The target was a four helix bundle protein from the Bacteroidota/Chlorobiota group.

Target sequence: MIKSFKDLDIYQESYALAMEIFRETRQFPKEETFSLTSQIVRASRSVAANISEGWSKRQYEQIFKQQLVNALGSNGEIETWLDFAVDCNYLSKEVHGQLREKNEIVGKKINRLHQNWKNYGK

Starting nanobody, numbered sequentially: QLQLVESGGGLVQAGGSMRLSCAASRNIIDYSMGWHRQAPGKQRELVAKIGNVFIKYADSVKGRFTISRDNTKNTVYLQMNSLKVEDTAVYYCAAINPFNDEGYWGQGTQVTVSS

Modelled complex:
């Protein structure tokens, strides 16, 4: 039984992915601190944050769905930032591929929740 | 409908090892998967959960059990080392539905650890 947003699979997965991305950015060049690094860290954390905010508002269907759309937007942003990181040689192709696949699956899970959720307040 | 079938259970001496398998009837890449167990007279408890990023173990099995998955074979494994008598239980494979808190469950496989 889900008693908190922290019990949600998509929250656990997106939070873990954000932490993995954060660890990878520690080796990015100092020149990126306020650009690529800040952008990918913000976007990856935003996925989990939007899920928790949406869960708190889930009695209101349209509000909950909007928060999931915001999470999907940030999820899509991460793909772009990962592509820049590999093209700038900040990530190996192998690490890029692993992170990209994980991010794609997180996005699919959020989309499934958006498409198939039940309104518990009605 | 996702169907899950556990195998690999049986009798093992304390201190021994055993590997459980869970075969899924279709692709499981989009599911987080888990192993639960139920000892006689006790409630079912989570043993280990594996997503695509997130992995979690019950405190009682950390360092002894390893969960893994092979998405190309639609199979989840539980490697159990340093088994103890208190690990005796029916072990169930589950696919976690993050949307409804409903899961898909296997029928279970008995693991018995003798002293």
């Amino acid at each position: 039984m889900i008693k908190s947003f922290k019990d949600l699979d998509i929250y656990q997965e997106s939070y873990a992915l954000a932490m993995e991305i954060f660890r990878e950015t520690r080796q990015f060049p100092k020149e990126e601190t306020f650009s690529l690094t800040s952008q990918i860290v913000r976007a990856s954390r935003s996925v989990a944050a939007n899920i928790s905010e949406g869960w708190s508002k889930r009695q209101y269907e349209q509000i909950f769905k909007q928060q999931l759309v915001n999470a999907l937007g940030s999820n899509g942003e991460i793909e772009t930032w990962l592509d820049f990181a590999v093209d700038c040689n900040y990530l190996s192709k192998e690490v890029h591929g692993q992170l990209r696949e994980k991010n794609e699956i997180v996005g699919k899970k959020i989309n499934r929740l958006h498409q198939n959720w039940k309104n518990y307040g009605k | 409908q996702l169907q899950l079938v556990e195998s690999g259970g049986g009798l093992v001496q304390a201190g021994g090892s055993m590997r459980l398998s869970c075969a899924a009837s279709r692709n499981i890449i989009d599911y987080s998967m888990g192993w639960h167990r139920q000892a006689p007279g006790k409630q079912r408890e989570l043993v280990a959960k594996i997503g695509n990023v997130f992995i979690k173990y019950a405190d009682s099995v950390k360092g002894r059990f390893t969960i893994s998955r092979d998405n190309t074979k639609n199979t989840v494994y539980l490697q159990m080392n340093s088994l103890k008598v208190e690990d005796t239980a029916v072990y169930y494979c589950a696919a976690i539905n993050p949307f409804n808190d409903e899961g898909y469950w296997g029928q279970g496989t008995q693991v018995t650890v003798s002293s």

All structures, and all verdicts on whether a swap helped or hurt binding, were computed rather than measured.

## Candidate 1

The binder swap D101->Y in CDR3 was strongly disfavored by the calculation. D101 had rested against target I2; with tyrosine, the complex could not be modelled reliably, leaving the cause unclear.

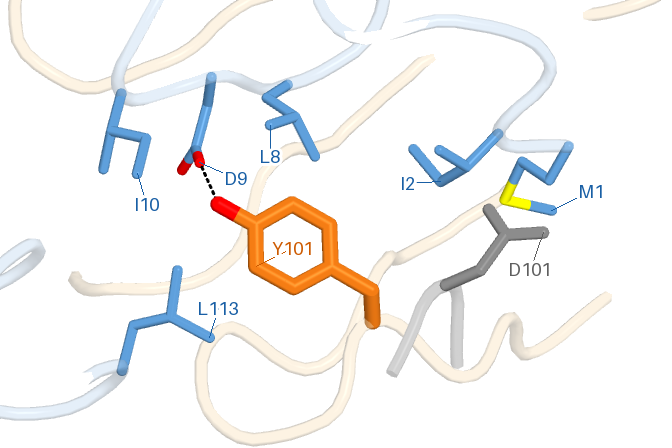
D101->Y near target I2, L8 and L113, with the old side chain gray, the new one orange and target residues blue. Here and below, any dashes link polar atoms that lie close in one sampled model; some don't hold up in repeat predictions, and the text doesn't count them.

## Candidate 2

With Y31->I, G51->P and N100->E, predicted affinity fell sharply. Binder Y31 and G51 had only grazed target K109 and E13, respectively, and N100 had no stable partner. These contacts explain little, although proline may have distorted CDR2.

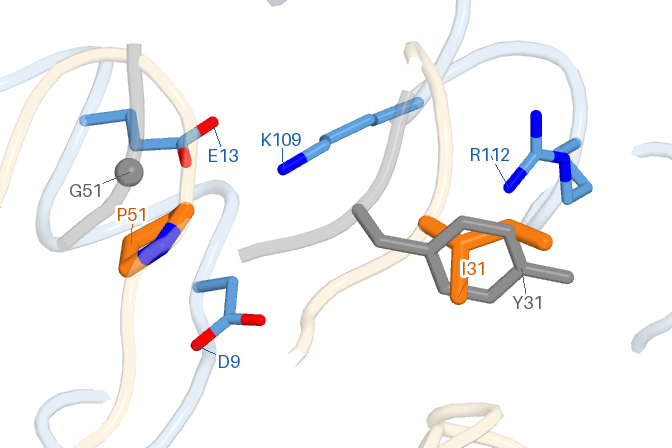
G51->P and Y31->I near target E13, K109 and R112.

## Candidate 3

S32->V with V53->N was far inferior by the score. Valine could not make the side-chain hydrogen bonds of S32 to target D9 and K109, while polar asparagine probably suited the target's A16/L17 patch less than V53 had.

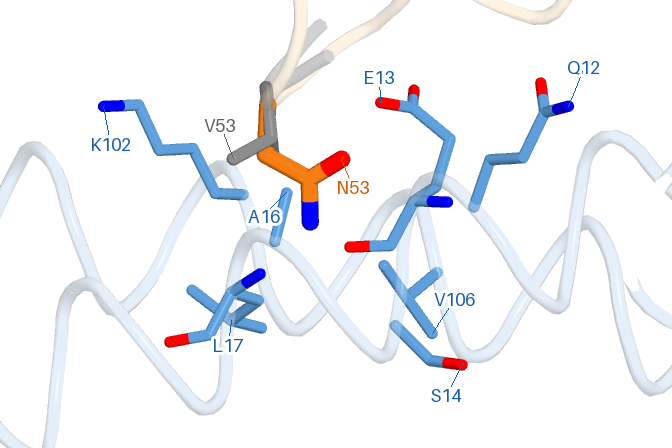
V53->N, laid onto the parent's pose, near target A16, L17 and K102.

## Candidate 4

G51->R, F54->H and F99->Y were predicted to weaken binding greatly. Binder F54 had lain against target Q12, E13 and A16, and F99 against L113, N116 and W117. No dependable complex emerged; either the more polar rings or the bulky arginine could have been responsible.

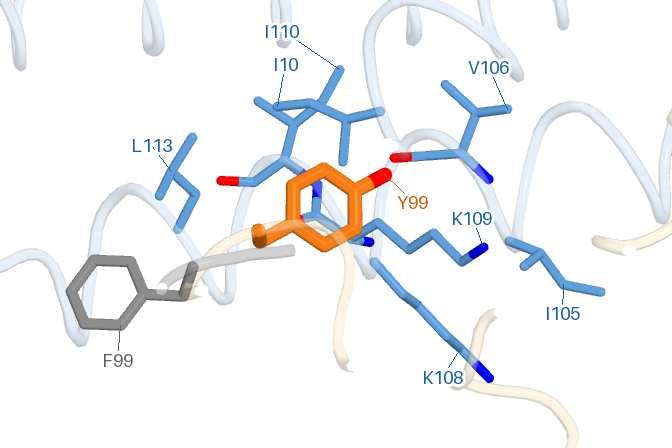
F99->Y, laid onto the parent's pose, near target I10, K109 and L113.

## Candidate 5

The calculation strongly disfavored K49->Q with F54->I. Binder K49 had formed a salt bridge with target D9 and a hydrogen bond to Q12. Losing its charge was a plausible cause, though inseparable from losing the F54 ring.

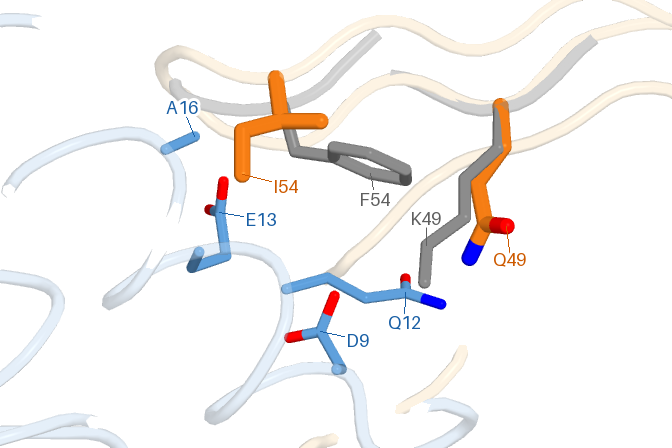
F54->I and K49->Q, laid onto the parent's pose, near target D9, Q12 and E13.

## Candidate 6

D30->P with S32->R lowered predicted affinity steeply. Proline removed the acid that had paired with target R112, and arginine may have been too large for the serine's site beside target D9 and K109.

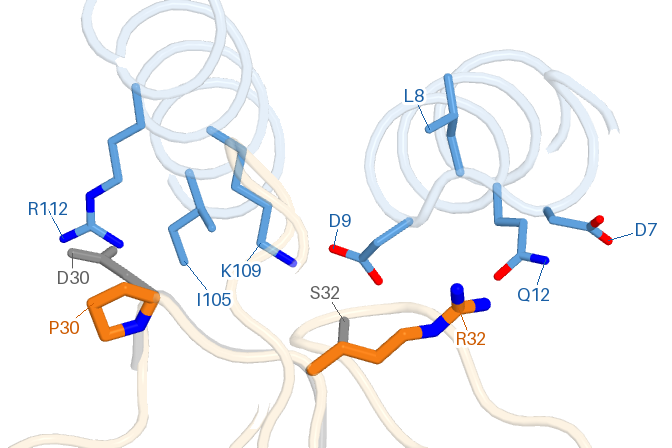
S32->R and D30->P, laid onto the parent's pose, near target D9, K109 and R112.

## Candidate 7

D30->L alone was far inferior by the score. Leucine could offer packing but no salt bridge to target R112, and the binder could no longer be placed reliably, suggesting that the charge mattered.

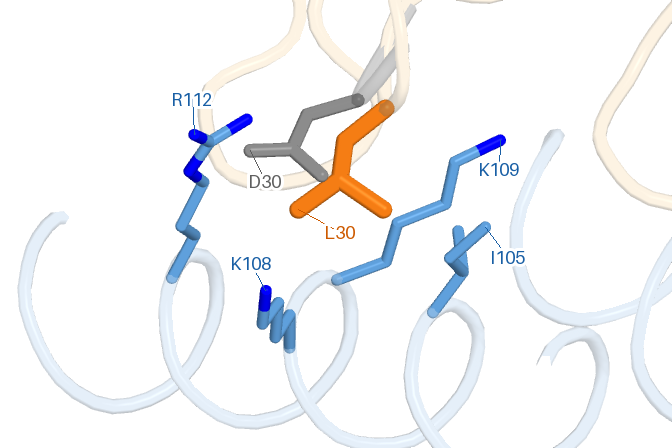
D30->L, laid onto the parent's pose, near target K108, K109 and R112.

## Candidate 8

V53->I with F54->V was predicted to strengthen binding, and this design replaced the starting nanobody as parent. Both CDR2 positions kept their backbone hydrogen bonds to target E13. The longer I53 added packing on E13 while retaining A16, L17 and K102; the smaller V54 gave up A16 but kept Q12 and E13. Binder Y31 and K49 also gained packing on target R112 and D9, respectively. Redistributing bulk may have seated the loop better.

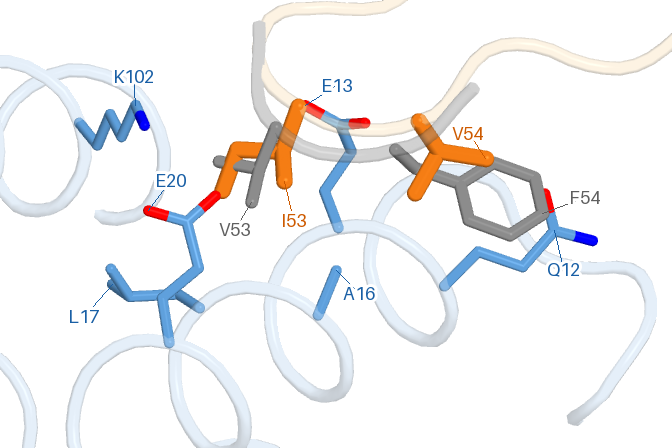
V53->I and F54->V near target Q12, E13, A16 and L17.

## Candidate 9

On the new parent, D30->L was again strongly disfavored by the calculation. D30 had touched target K108 and held R112 through both a backbone hydrogen bond and a salt bridge. The revised CDR2 apparently could not offset losing that charge pair.

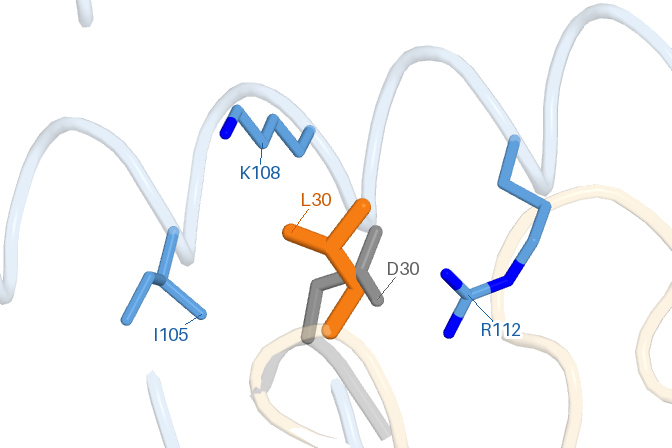
D30->L, laid onto the parent's pose, near target I105, K108 and R112.

## Candidate 10

With F99->G, N100->D and D101->Y, predicted affinity rose, and all three swaps were carried forward. F99 had packed against target L113 and W117, whereas G99 and D100 only brushed the target. Y101 had no stable partner, losing the hydrogen bond of D101 to the target's M1 backbone. Binder P98 gained packing on target K109. The contacts hardly explain the gain, though glycine may have let CDR3 rearrange.

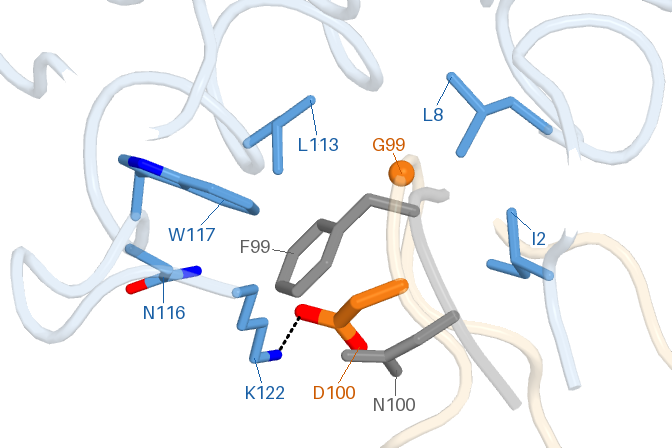
F99->G and N100->D near target I2, L8, L113 and W117.

## Candidate 11

S32->Y, G51->N and G99->Y were far inferior by the score. Three small residues were enlarged, including the serine that had bonded to target D9 and K109. Crowding was plausible, but there was no reliable model to confirm it.

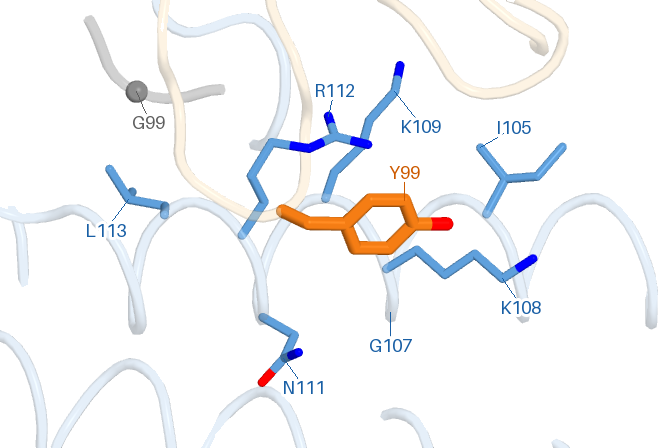
G99->Y, laid onto the parent's pose, near target K109, R112 and L113.

## Candidate 12

The reversion G99->F was predicted to weaken binding greatly. The ring settled on target K109 and R112 instead of its former site, and the binder shifted. Despite new contacts elsewhere, D30 lost its backbone hydrogen bond to target R112, Y31 its packing there, and S32 its hydrogen bond to target D9. Beside binder D100 and Y101, position 99 appeared to need smallness or flexibility.

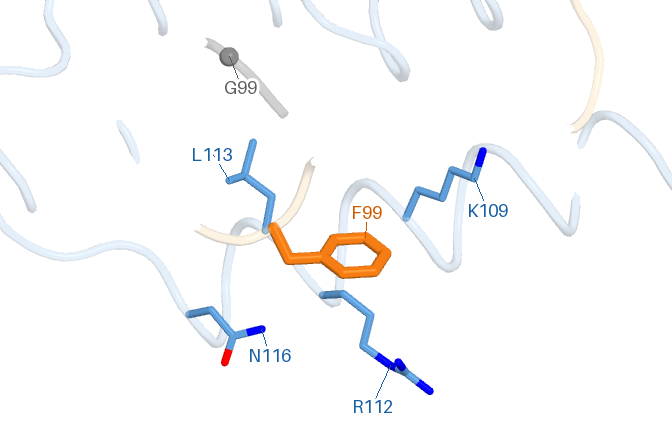
G99->F near target K109 and R112, with the parent laid onto the new pose.

## Candidate 13

D30->L, N52->D and N97->D were favored by the calculation and gave the next parent. L30 packed against target K108 and gave up the bonds to R112, but D97 formed a salt bridge with that arginine from a previously unengaged position. This handover probably explains why leucine was now tolerated.

Binder D52 kept its backbone hydrogen bond to target E13 and its packing on I105, but lost K102 and brought a like charge near E13. Binder Y31 and P98 lost packing on target R112 and I10, respectively. No single swap could be credited.

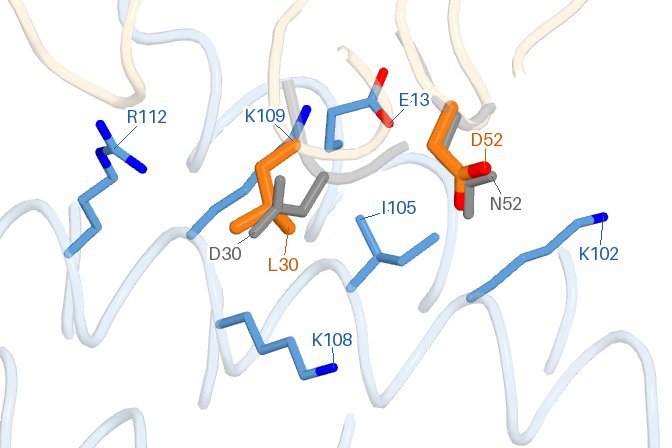
N52->D and D30->L near target E13, I105, K108 and R112.

## Candidate 14

After L30->E, S32->F and D52->R, predicted affinity fell sharply. The swaps replaced residues contacting target K108, D9/K109 and E13/I105, respectively. Although both new charges looked complementary to the target, no credible complex formed, perhaps because phenylalanine could not fit the serine's polar site.

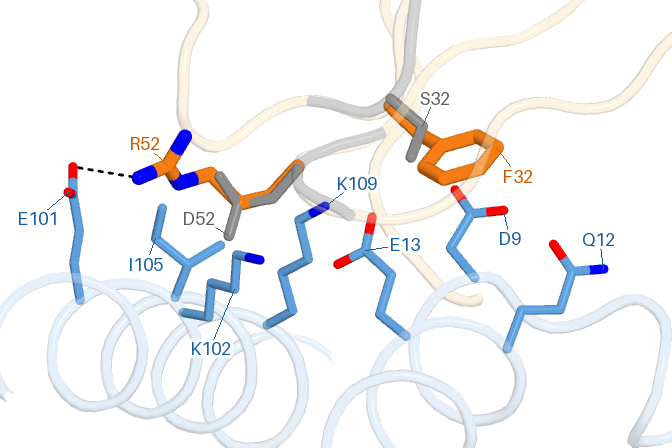
D52->R and S32->F near target D9, E13, I105 and K109.

## Candidate 15

S32->T, D52->F and Y101->D were strongly disfavored by the calculation. In this parent, binder Y101 lay against target I2, W55, W117 and Y120, a largely hydrophobic surface ill suited to aspartate. Added bulk at binder positions 32 and 52 may also have disturbed the hydrogen bonds to target D9, K109 and E13.

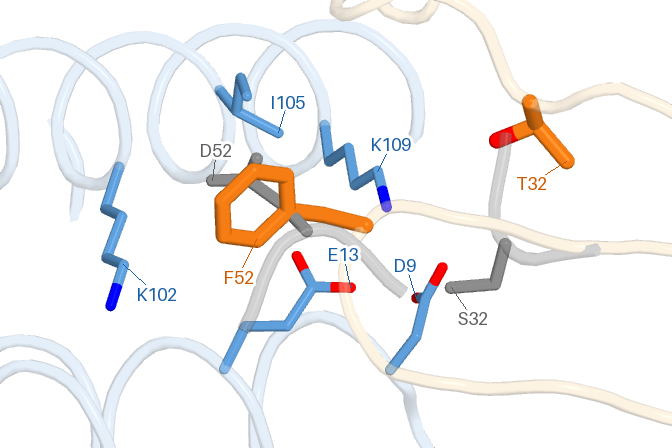
D52->F and S32->T near target D9, E13 and K109.

## Candidate 16

The binder swap E102->K was superior by the score and was retained. Neither side chain made lasting contact with the target, but neighboring Y101 gained packing on target L113. The benefit was presumably indirect, through loop shape or overall charge.

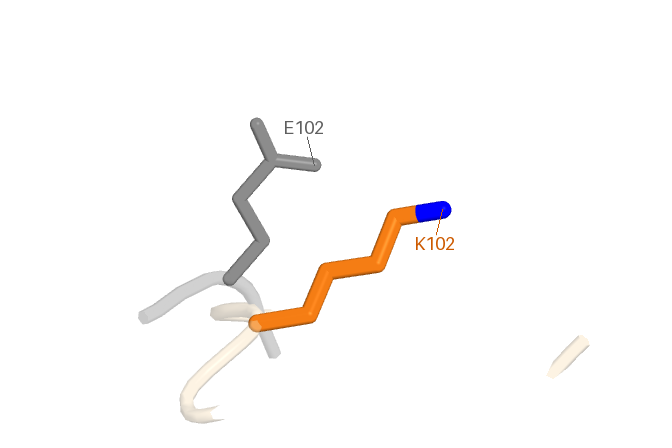
E102->K, with no target residue close enough to be drawn.

## Candidate 17

Y31->W with Y101->R was predicted to weaken binding greatly. Y101 had packed against target I2, L8 and L113 and hydrogen-bonded to the D9 backbone; arginine reached only Y120. W31 lost the tyrosine's faint contact with target R112, and binder I29 came off target I105. Losing the Y101 contacts seemed the likelier cause, though it was not isolated.

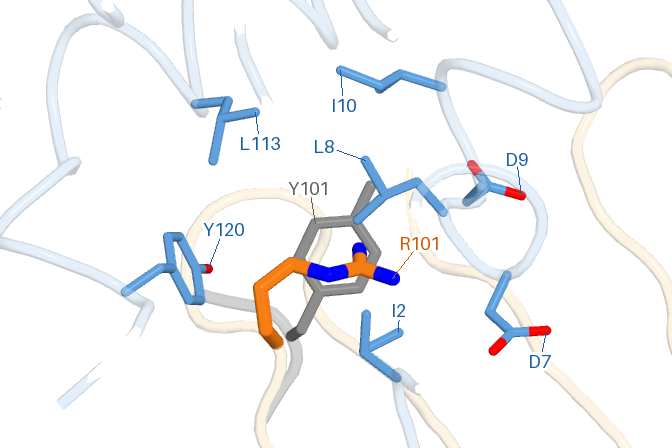
Y101->R near target I2, L8, L113 and Y120.

## Resulting design and preferences of the target

Candidate 16 was the best design, far superior to the start by the score, with a confidently modelled interface. It carried D30->L, N52->D, V53->I, F54->V, N97->D, F99->G, N100->D, D101->Y and E102->K.

Final sequence: QLQLVESGGGLVQAGGSMRLSCAASRNIILYSMGWHRQAPGKQRELVAKIGDIVIKYADSVKGRFTISRDNTKNTVYLQMNSLKVEDTAVYYCAAIDPGDYKGYWGQGTQVTVSS

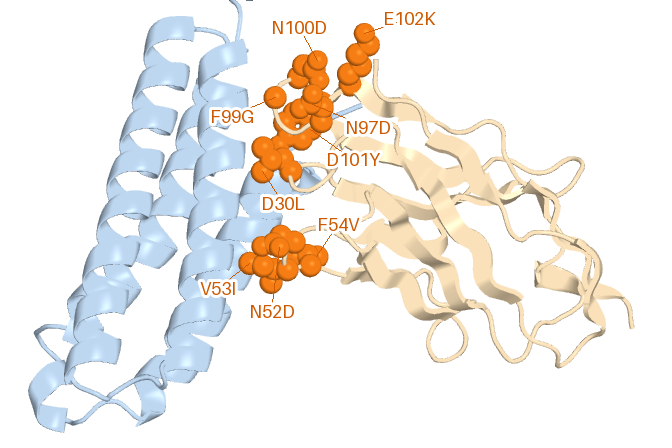
The final complex, with the target pale blue, the binder pale orange and side chains differing from the start as orange spheres.

The predictions favored a CDR2 whose backbone at positions 52 to 54 bonded to target E13, with branched hydrophobic I53 and V54 against the helix and K49 reaching target Q12. They favored an acidic partner for target R112, at binder position 30 or 97, and nonpolar packing by I29, L30 and P98 along target I105 to R112. In CDR3, aromatic Y101 suited the target's I2/L8/L113 patch when accompanied by G99, and lysine was preferred to glutamate at binder position 102.

The predictions argued against leaving target R112 unpaired, combining a ring at binder position 99 with Y101, or replacing that tyrosine, once seated, with a charged residue. Small, polar S32 appeared best left beside target D9: every candidate replacing it fared much worse, although each also carried other swaps.